# A nanobody against an archaeal ferredoxin

A phenylalanine on one strand of the target marks this site, with leucines, a valine and a proline extending the hydrophobic surface beside it. The target is ferredoxin from a Candidatus Aenigmatarchaeota archaeon, and the binder is a nanobody. Every structure and outcome here is computed, and nothing rests on a binding measurement.

Target sequence: MSQNINEKYEHDRAARKTFKLRIIYNKKGCIAAGHCVLSDPYDFTLDEEFKADLKESKEGEGAQKGVFFKDIETTEPHLVMNAARTCTPKVIAVMDLETGKRIA

Starting nanobody: QVQLQESGGGLVQAGGSLRLSCAASGTISRIGISGWYRQAPGKEREFVATIRSDGIAHYADSVKGRFTISRDNAKNTVYLQMNSLKPEDTAVYYCAVIEVLRGGSYSTYPYWGQGTQVTVSS

Modelled complex:
């Protein structure tokens, strides 16, 4: 699934397009391995327990407590997509806001 | 400013071993998390291993049991011991470091090395 989308985004990245993405991060699933911060330091930082925090995000309510949401505009979508790829799909999801599709 | 230099790459026969080093130079207070990633031609960069400052390490399934990440805080150096190498381990290997600054905050951006080539022939 994500590799076909990656080919589209690599082409669009070469043309320096701006992408509108939603990052969905489930902090409860973080194993404190540092992958997402190493892959995408613009969106993620470490807390004192080595868990990632999604910078400038909003926490969900009710059943979504512990899940964080952030909308970004970027010319480098591969950074957050790589972060999501190195984690399980339950930890980080990336949605393309223009197509409505999950891209990582 | 911190600069990272990988070394220890090269050509090795399948089943062989290599030890990669990643030396941090410049003014660095403490390594918080460091890791190794690799990228083969035509493929995306992939996670290999990370190690936290408390010594806890994580590995990709494809290298678990064969590779060992370690660190020497006195030398600001991170190592990757690669044993039982296979042709599919052929890639450019990159190290990365997130610094813990004075006061306990983390550096805004990880430092990345320039990469070292590992080629495993069959």
């Amino acid at each position: 699934m994500s590799q076909n989308i990656n080919e589209k985004y690599e082409h669009d990245r070469a043309a320096r397009k701006t992408f509108k993405l939603r990052i969905i991060y489930n902090k409860k699933g973080c194993i404190a391995a540092g992958h997402c911060v190493l892959s995408d330091p613009y969106d993620f930082t470490l807390d004192e327990e080595f868990k990632a925090d999604l910078k400038e995000s909003k926490e969900g309510e009710g059943a979504q407590k512990g899940v964080f949401f952030k909308d970004i505009e970027t010319t480098e979508p591969h950074l957050v997509m790589n972060a999501a790829r190195t984690c399980t799909p339950k930890v980080i999801a990336v949605m393309d806001l223009e197509t409505g599709k999950r891209i990582a | 400013q911190v600069q990272l230099q990988e070394s220890g790459g090269g050509l090795v026969q399948a089943g062989g071993s290599l030890r990669l080093s990643c030396a941090a130079s410049g003014t660095i207070s403490r390594i918080g998390i460091s890791g190794w990633y690799r990228q083969a031609p035509g493929k995306e960069r992939e996670f290999v291993a990370t190690i936290r400052s408390d010594g806890i390490a994580h590995y990709a399934d494809s290298v678990k049991g064969r590779f060992t990440i370690s660190r020497d805080n006195a030398k600001n150096t991170v190592y990757l011991q690669m044993n039982s190498l296979k042709p599919e381990d052929t890639a450019v290997y990159y190290c990365a470091v997130i610094e813990v600054l004075r006061g306990g905050s983390y550096s805004t951006y990880p430092y990345w090395g320039q990469g070292t080539q590992v080629t495993v022939s069959s």

Numbering runs sequentially along each chain, without an antibody scheme. Ferredoxin residues are marked as the target's, and all others belong to the binder. Each design is built on and compared with the working design, the best so far.

## The hydrophobic patch and its rim

If the binder takes on I98Y+Y106L, its predicted engagement with the target is impaired. In the starting design, Ile98 in CDR3 nestles against the target's Val37, Leu38 and Leu46, and Tyr106 also reaches that last leucine. The variant has no reliable pose, so crowding by the larger Tyr98 is only a guess.

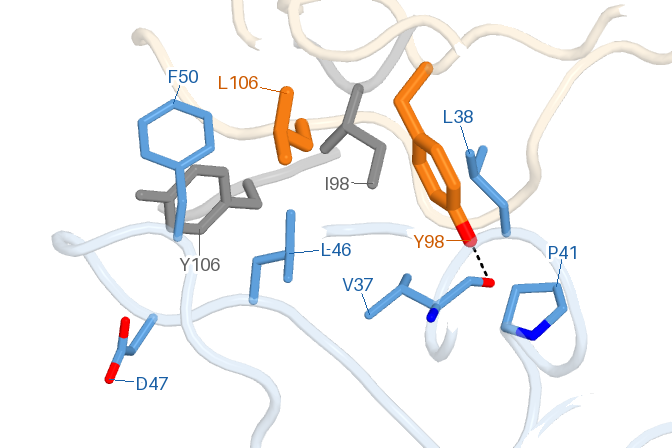
I98Y+Y106L near the target's Val37, Leu38 and Leu46, with old side chains gray, new ones orange and target residues blue. Only one of the repeated predictions is pictured each time, with dashes for its possible hydrogen bonds; the text follows the consensus of the predictions, so the two can differ.

The thing to know about T50M+P110V is that it greatly weakens the modelled interaction. Thr50 in CDR2 hydrogen-bonds to the backbone of the target's Ala33, and Pro110 in CDR3 rests on the target's Leu38 and Pro41. Methionine lacks the hydroxyl and valine lacks the constraining ring, but with the variant's placement uncertain, neither can be singled out.

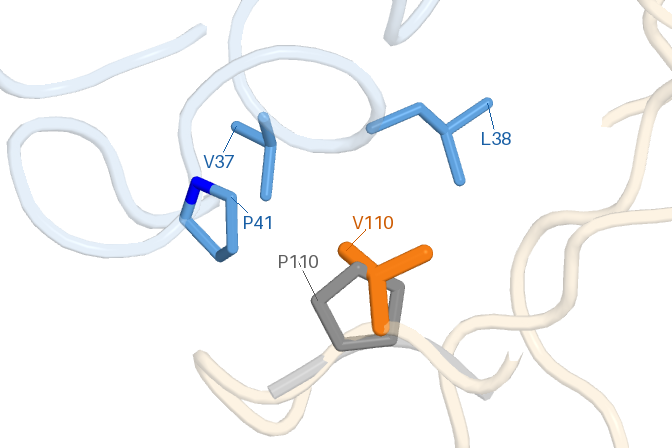
P110V, laid onto the earlier pose, beside the target's Val37, Leu38 and Pro41.

For predicted binding, I33W+Y109V is strongly detrimental. Ile33 in CDR1 meets the target's Leu46 and Phe50, while Tyr109 in CDR3 covers the target's Pro41 and Tyr42. One side chain grows and the other shrinks, plausibly spoiling both fits, and no dependable pose emerges.

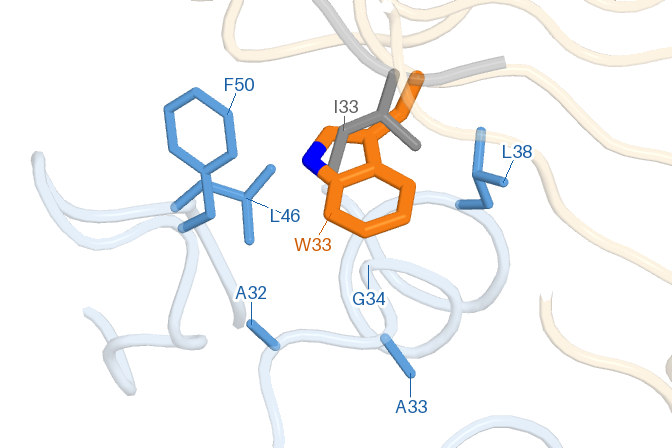
I33W near the target's Ala33, Leu46 and Phe50.

The T108I+Y109E variant loses predicted affinity. Thr108 only grazes the target's Pro41 and Lys55, so the more obvious change is a charge replacing the Tyr109 ring on a largely nonpolar surface. This remains an inference, as the variant cannot be placed with confidence.

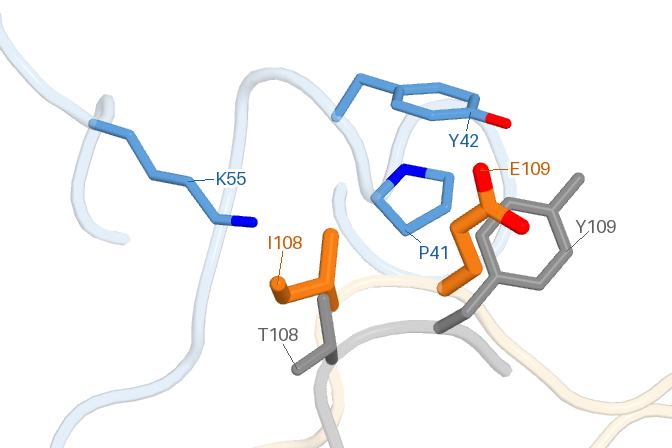
T108I+Y109E, laid onto the earlier pose, near the target's Pro41, Tyr42 and Lys55.

## The Phe50 edge and neighboring loops

With I31K+G32S in CDR1, engagement is predicted to be enhanced. Ile31 has no stable contact, whereas Lys31 hydrogen-bonds to the backbone of the target's Glu48 and lies against the target's Phe50. Lysine suits such an edge, offering a hydrocarbon stem and a polar tip. Ser32, like the glycine, only brushes that phenylalanine.

The pose also shifts: Val100 gains the target's Leu46 and Phe50, and Trp112 gains the target's Leu38, while Tyr106 loses its leucine packing. The benefit may therefore be spread widely. Both mutations enter the working design.

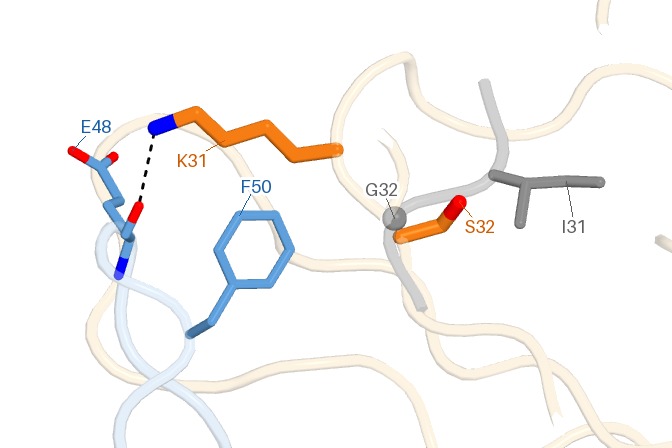
I31K+G32S by the target's Glu48 and Phe50, with the old binder laid onto the new pose.

The combination D54L+G104T+S107N+P110A sharply weakens the predicted interaction. Asp54 and Gly104 are peripheral, but Ser107 hydrogen-bonds to the target's Thr45 and the backbone of its Leu46. Asparagine may not fit that geometry, and alanine offers less surface than Pro110. No trustworthy pose is available to check either idea.

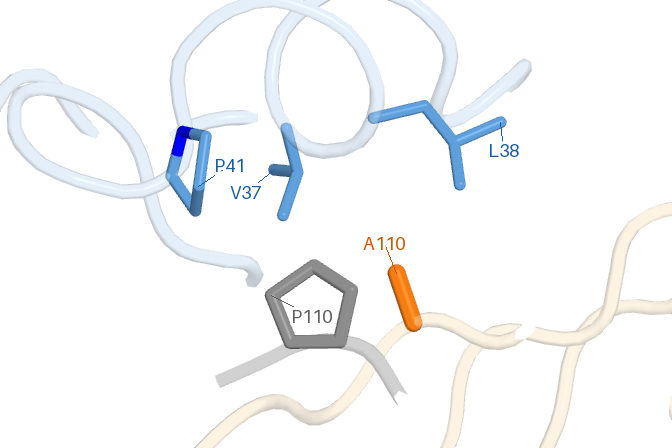
P110A beside the target's Val37, Leu38 and Pro41.

For binding, K31N+T50I+Y109F+P110T is expected to be detrimental. Asn31 keeps the target's Phe50 but loses lysine's backbone hydrogen bond. Ile50 likewise touches the target's Ala33 without bonding to it, and Phe109 disengages. Thr110 moves from the target's Pro41 toward its Val37, retaining its Leu38, which Ala96 now also meets. The added packing apparently does not repay the losses.

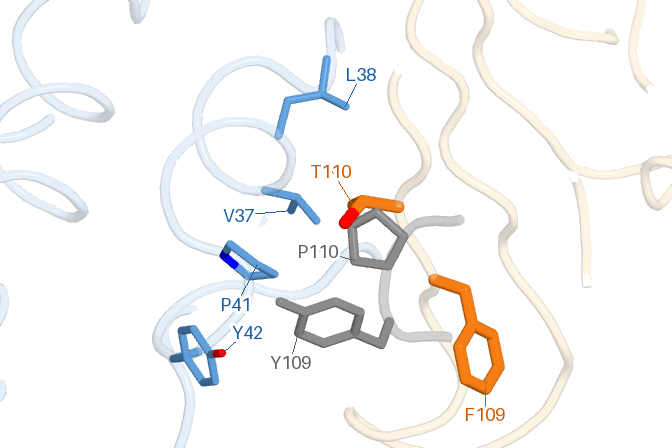
P110T+Y109F near the target's Val37, Leu38, Pro41 and Tyr42.

The I33Y+G104E variant loses affinity in the prediction. Tyr33 keeps isoleucine's partners, adds packing on the target's Ala33 and Gly34, and hydrogen-bonds to the backbone of the target's Ala33 and Phe50. Arg102 also gains the target's Glu48. However, Thr50 and His58 both lose their hold on the target's Ala33, and Glu104 finds no partner where glycine skimmed the target's Glu48. Richer contacts at one position can come at the neighbors' expense.

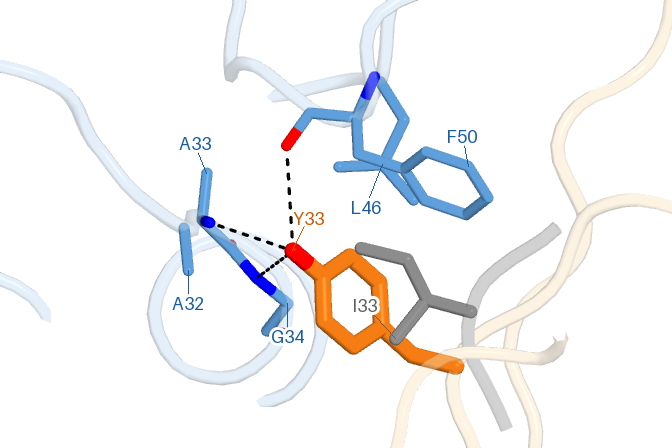
I33Y among the target's Ala33, Gly34, Leu46 and Phe50.

If the binder carries R52F+H58E+L101M+G104H, engagement will likely be severely impaired. In CDR2, Arg52 lies against the target's Ala32 and Phe50, and His58 against the target's Ala33. Leu101 and Gly104 hardly reach the target's Glu48. A rigid ring and an acid may suit the CDR2 contacts poorly, though the variant has no convincing pose.

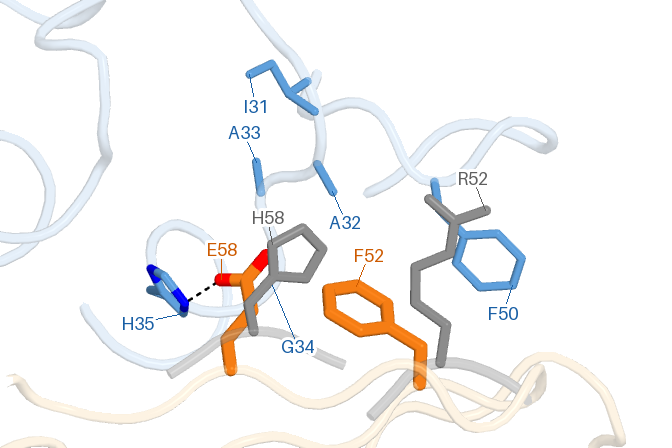
R52F+H58E near the target's Ala32, Ala33 and Phe50.

## CDR2 and the Pro41 side of the site

What matters about S32G+Y109N is that it weakens the predicted interaction. Position 32 stays marginal, but Asn109 gives up tyrosine's packing on the target's Pro41 and Tyr42, probably because a short amide cannot cover those rings. Val100 also loses the target's Phe50.

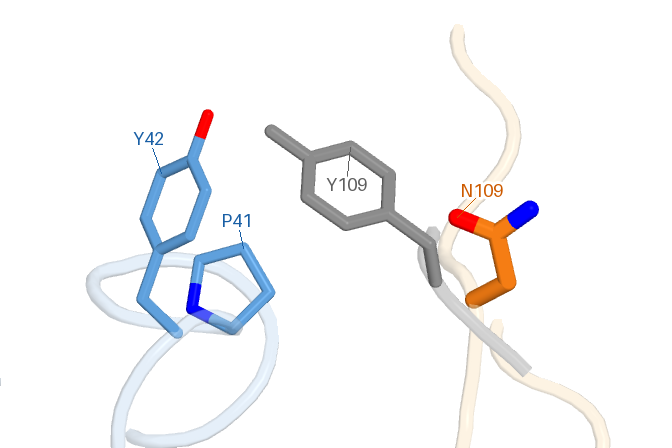
Y109N beside the target's Pro41 and Tyr42.

For modelled binding, H58V+S105K is roughly neutral. Val58 drops histidine's contact with the target's Ala33, suggesting that this contact is dispensable. Lys105 stays as loosely associated as serine with the target's Thr45, Leu46 and Asp53. The working design is unchanged.

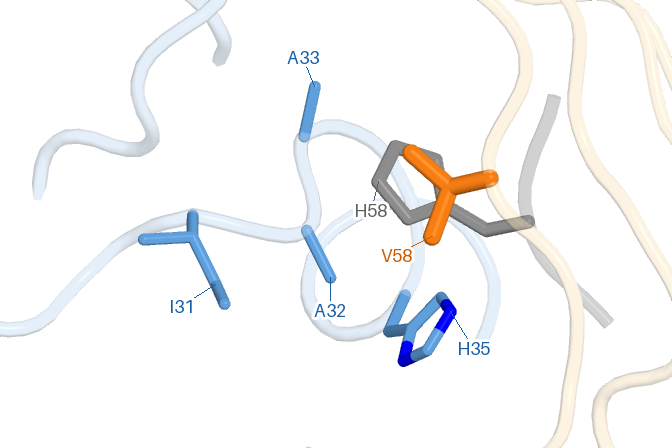
H58V near the target's Ile31, Ala32 and Ala33.

The S53R+Y109F variant is predicted to lose affinity. Phe109 preserves the packing on the target's Pro41 and Tyr42, and Arg53 gives up only serine's faint touch on the target's Phe50. The contacts do not explain this loss.

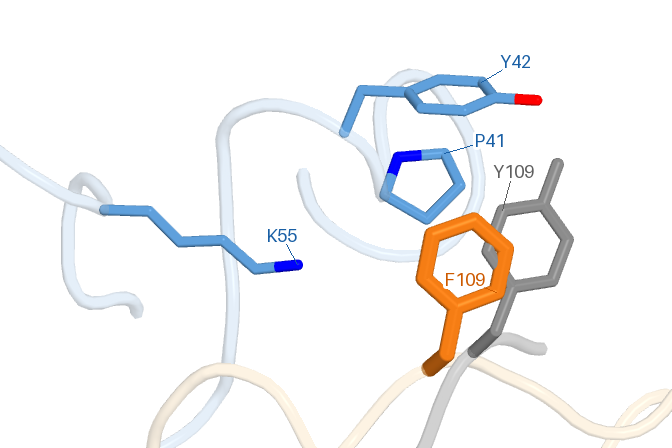
Y109F beside the target's Pro41, Tyr42 and Lys55.

If the binder takes on S53R+S105P+Y106S+Y109N, engagement will likely be impaired. Arg53 and Asn109 again lack steady partners. Positions 105 and 106 trade light contacts around the target's Thr45 and Leu46 for equally light ones at its Glu56 and Lys55, respectively. Nothing substantial seems to replace the Tyr109 ring.

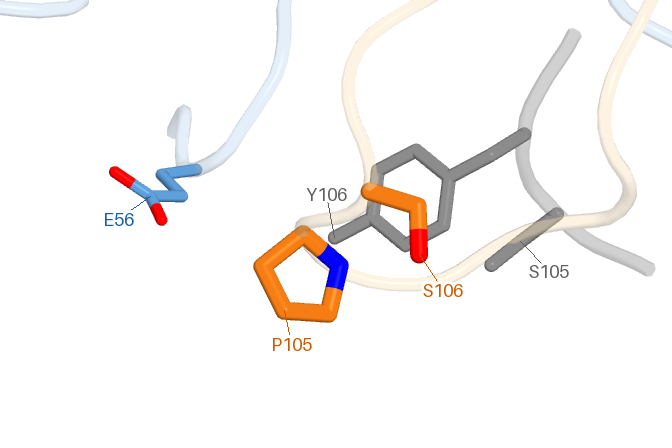
S105P+Y106S near the target's Glu56, with the old binder laid onto the new pose.

The set H58N+R102E+Y106S+P110G weakens the computed interaction. The first three new side chains make no lasting contact, and Gly110 keeps only a trace of proline's packing. Tyr37, Ala96 and Thr108 gain the target's His35, Leu38 and Thr45, respectively, but Thr50 loses its hydrogen bond, Val100 the target's Phe50, and Tyr109 the target's Pro41. Glycine's flexibility may loosen CDR3.

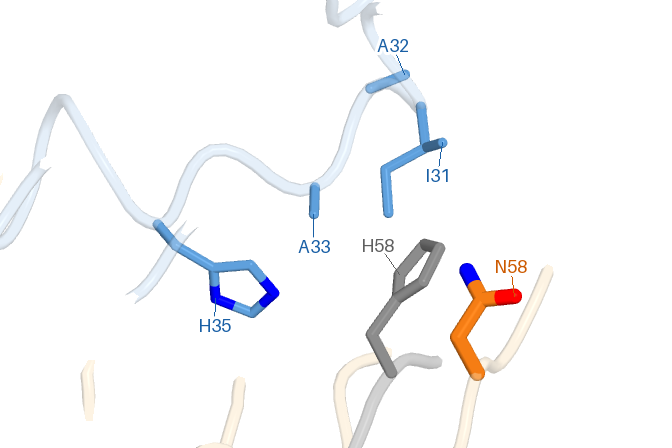
H58N near the target's Ala32, Ala33 and His35.

For predicted binding, L101Y+Y109W is about neutral. Trp109 covers the target's Pro41 and Tyr42 as tyrosine does, so this rim appears to have room for a larger ring. Tyr101, like leucine, remains at the fringe near the target's Glu48. Neither mutation is kept.

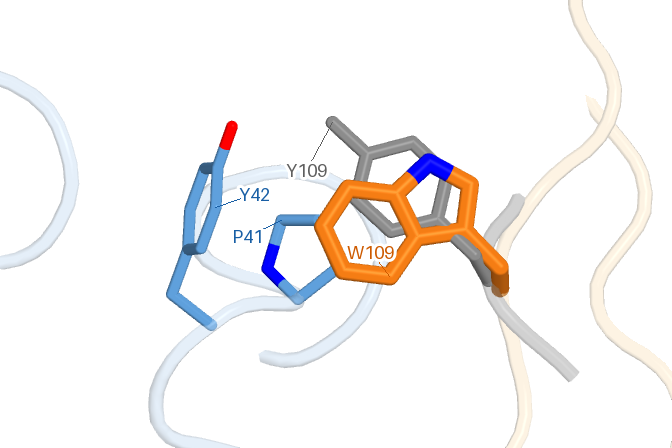
Y109W beside the target's Pro41 and Tyr42.

## Positions 52 and 110 across the interface

The R52T+G103M+Y106F+P110F variant loses a great deal of predicted affinity. Gly103 and Tyr106 contribute little direct contact, whereas Arg52 and Pro110 pack on opposite sides of the patch. Disturbing both may be costly, but without a credible pose the cause stays open.

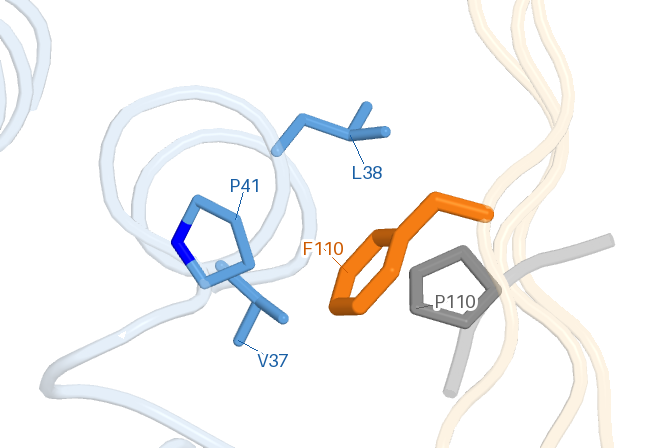
P110F beside the target's Val37, Leu38 and Pro41.

With S32Y+R52W+V100N+Y109M, engagement is expected to be badly impaired. Large rings arrive at two positions next to the target's Phe50, an amide replaces Val100 on the target's Leu46, Glu48 and Phe50, and position 109 loses its ring. Crowding and lost hydrophobic contact are both plausible, although the pose is unresolved.

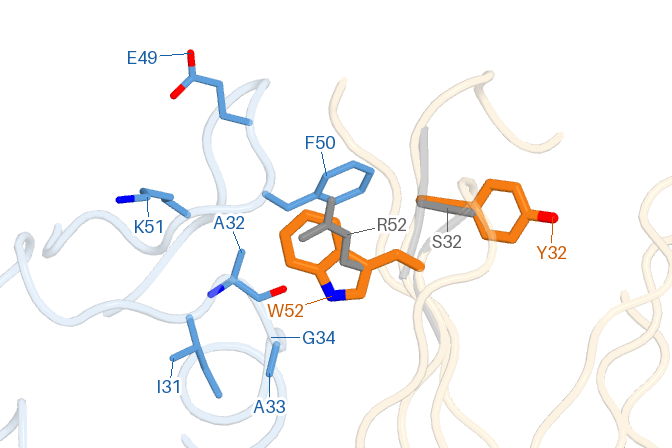
S32Y+R52W, laid onto the earlier pose, near the target's Ala32, Ala33 and Phe50.

The thing to know about I33L+R52N+L101Q+P110Y is that it greatly strengthens the predicted interaction. Leu33 keeps the target's Leu46 but releases its Phe50, while Asn52 keeps that phenylalanine and releases the target's Ala32. Gln101 stays peripheral. Tyr110 meets the target's Leu38 and Pro41, as proline does, but with a broader face.

The framework gains polar contacts: Tyr37 hydrogen-bonds to the backbone of the target's Ala33 and packs against its His35, to which Arg45 now hydrogen-bonds. Meanwhile Phe47 leaves that histidine, and Thr50 and His58 give up their earlier interactions with that alanine. A smaller residue 52 may let the framework settle differently, but no mutation is isolated. All four enter the working design.

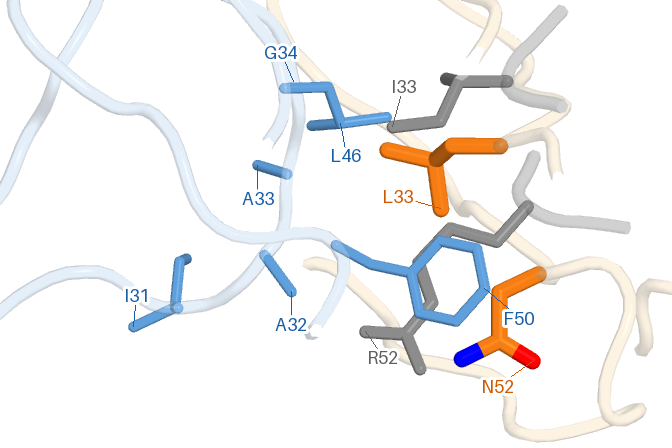
I33L+R52N near the target's Ala32, Leu46 and Phe50.

For binding, Y106F+S107A is predicted to be essentially neutral. Tyr106 now lies on the target's Lys55 and Glu56. Phe106 loses that packing but retains the backbone hydrogen bond to the lysine, which needs no particular side chain. Ala107, like serine in this pose, only skims the target's Thr45 and Lys55. The working design stands.

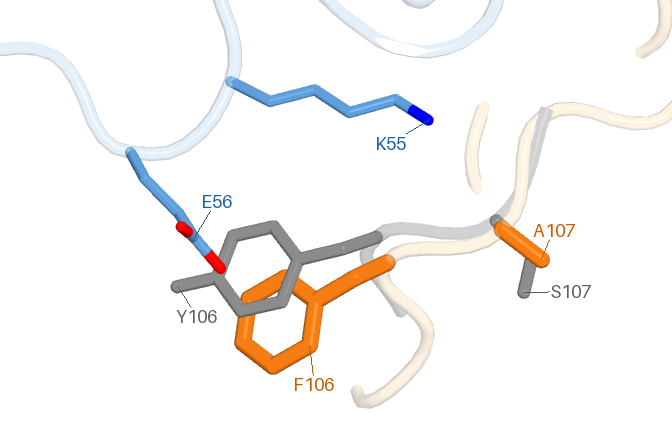
Y106F+S107A near the target's Lys55 and Glu56.

## The complete interface

The best design carries I31K+G32S+I33L+R52N+L101Q+P110Y. It has a confident modelled interface and is predicted to bind far better than the starting nanobody.

Final sequence: QVQLQESGGGLVQAGGSLRLSCAASGTISRKSLSGWYRQAPGKEREFVATINSDGIAHYADSVKGRFTISRDNAKNTVYLQMNSLKPEDTAVYYCAVIEVQRGGSYSTYYYWGQGTQVTVSS

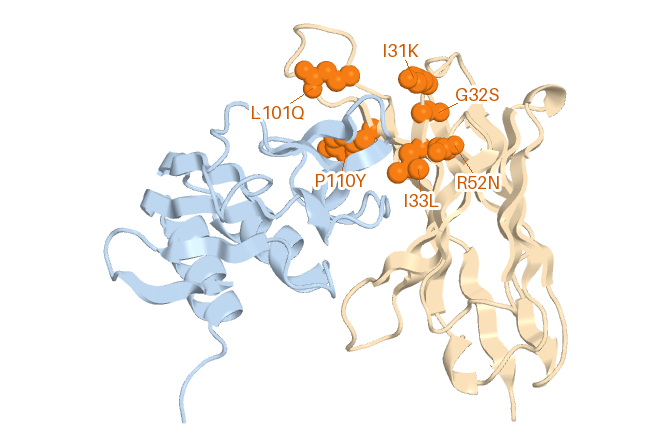
The final complex, with the target pale blue, the binder pale orange and side chains that differ from the start as orange spheres.

The predictions favor compact hydrophobic side chains at 33, 98 and 100, covering the target's Val37, Leu38, Leu46 and Phe50. Tyr110 and Trp112 add aromatic cover on the target's Leu38. At the Phe50 edge, the favored design has a long hydrogen-bond donor at 31 and a small polar residue at 52.

Polar anchors surround this center. Tyr37 and Thr50 bond to the backbone of the target's Ala33 and Ala32, Arg45 to its His35 and Ser39, and Thr108 to its Thr45, Lys55 and nearby backbone. Glu44 forms a salt bridge with the target's Arg85.

The predictions argue against large rings at 33, 52 and 98, and for keeping tyrosine or tryptophan at 109, even though that position is not among the main final contacts. Each of these preferences comes from combined mutations, so each is tentative. Position 110 shows why: phenylalanine appears in a much weaker predicted binder and tyrosine in the strongest, so a side chain is best judged together with the mutations that accompany it.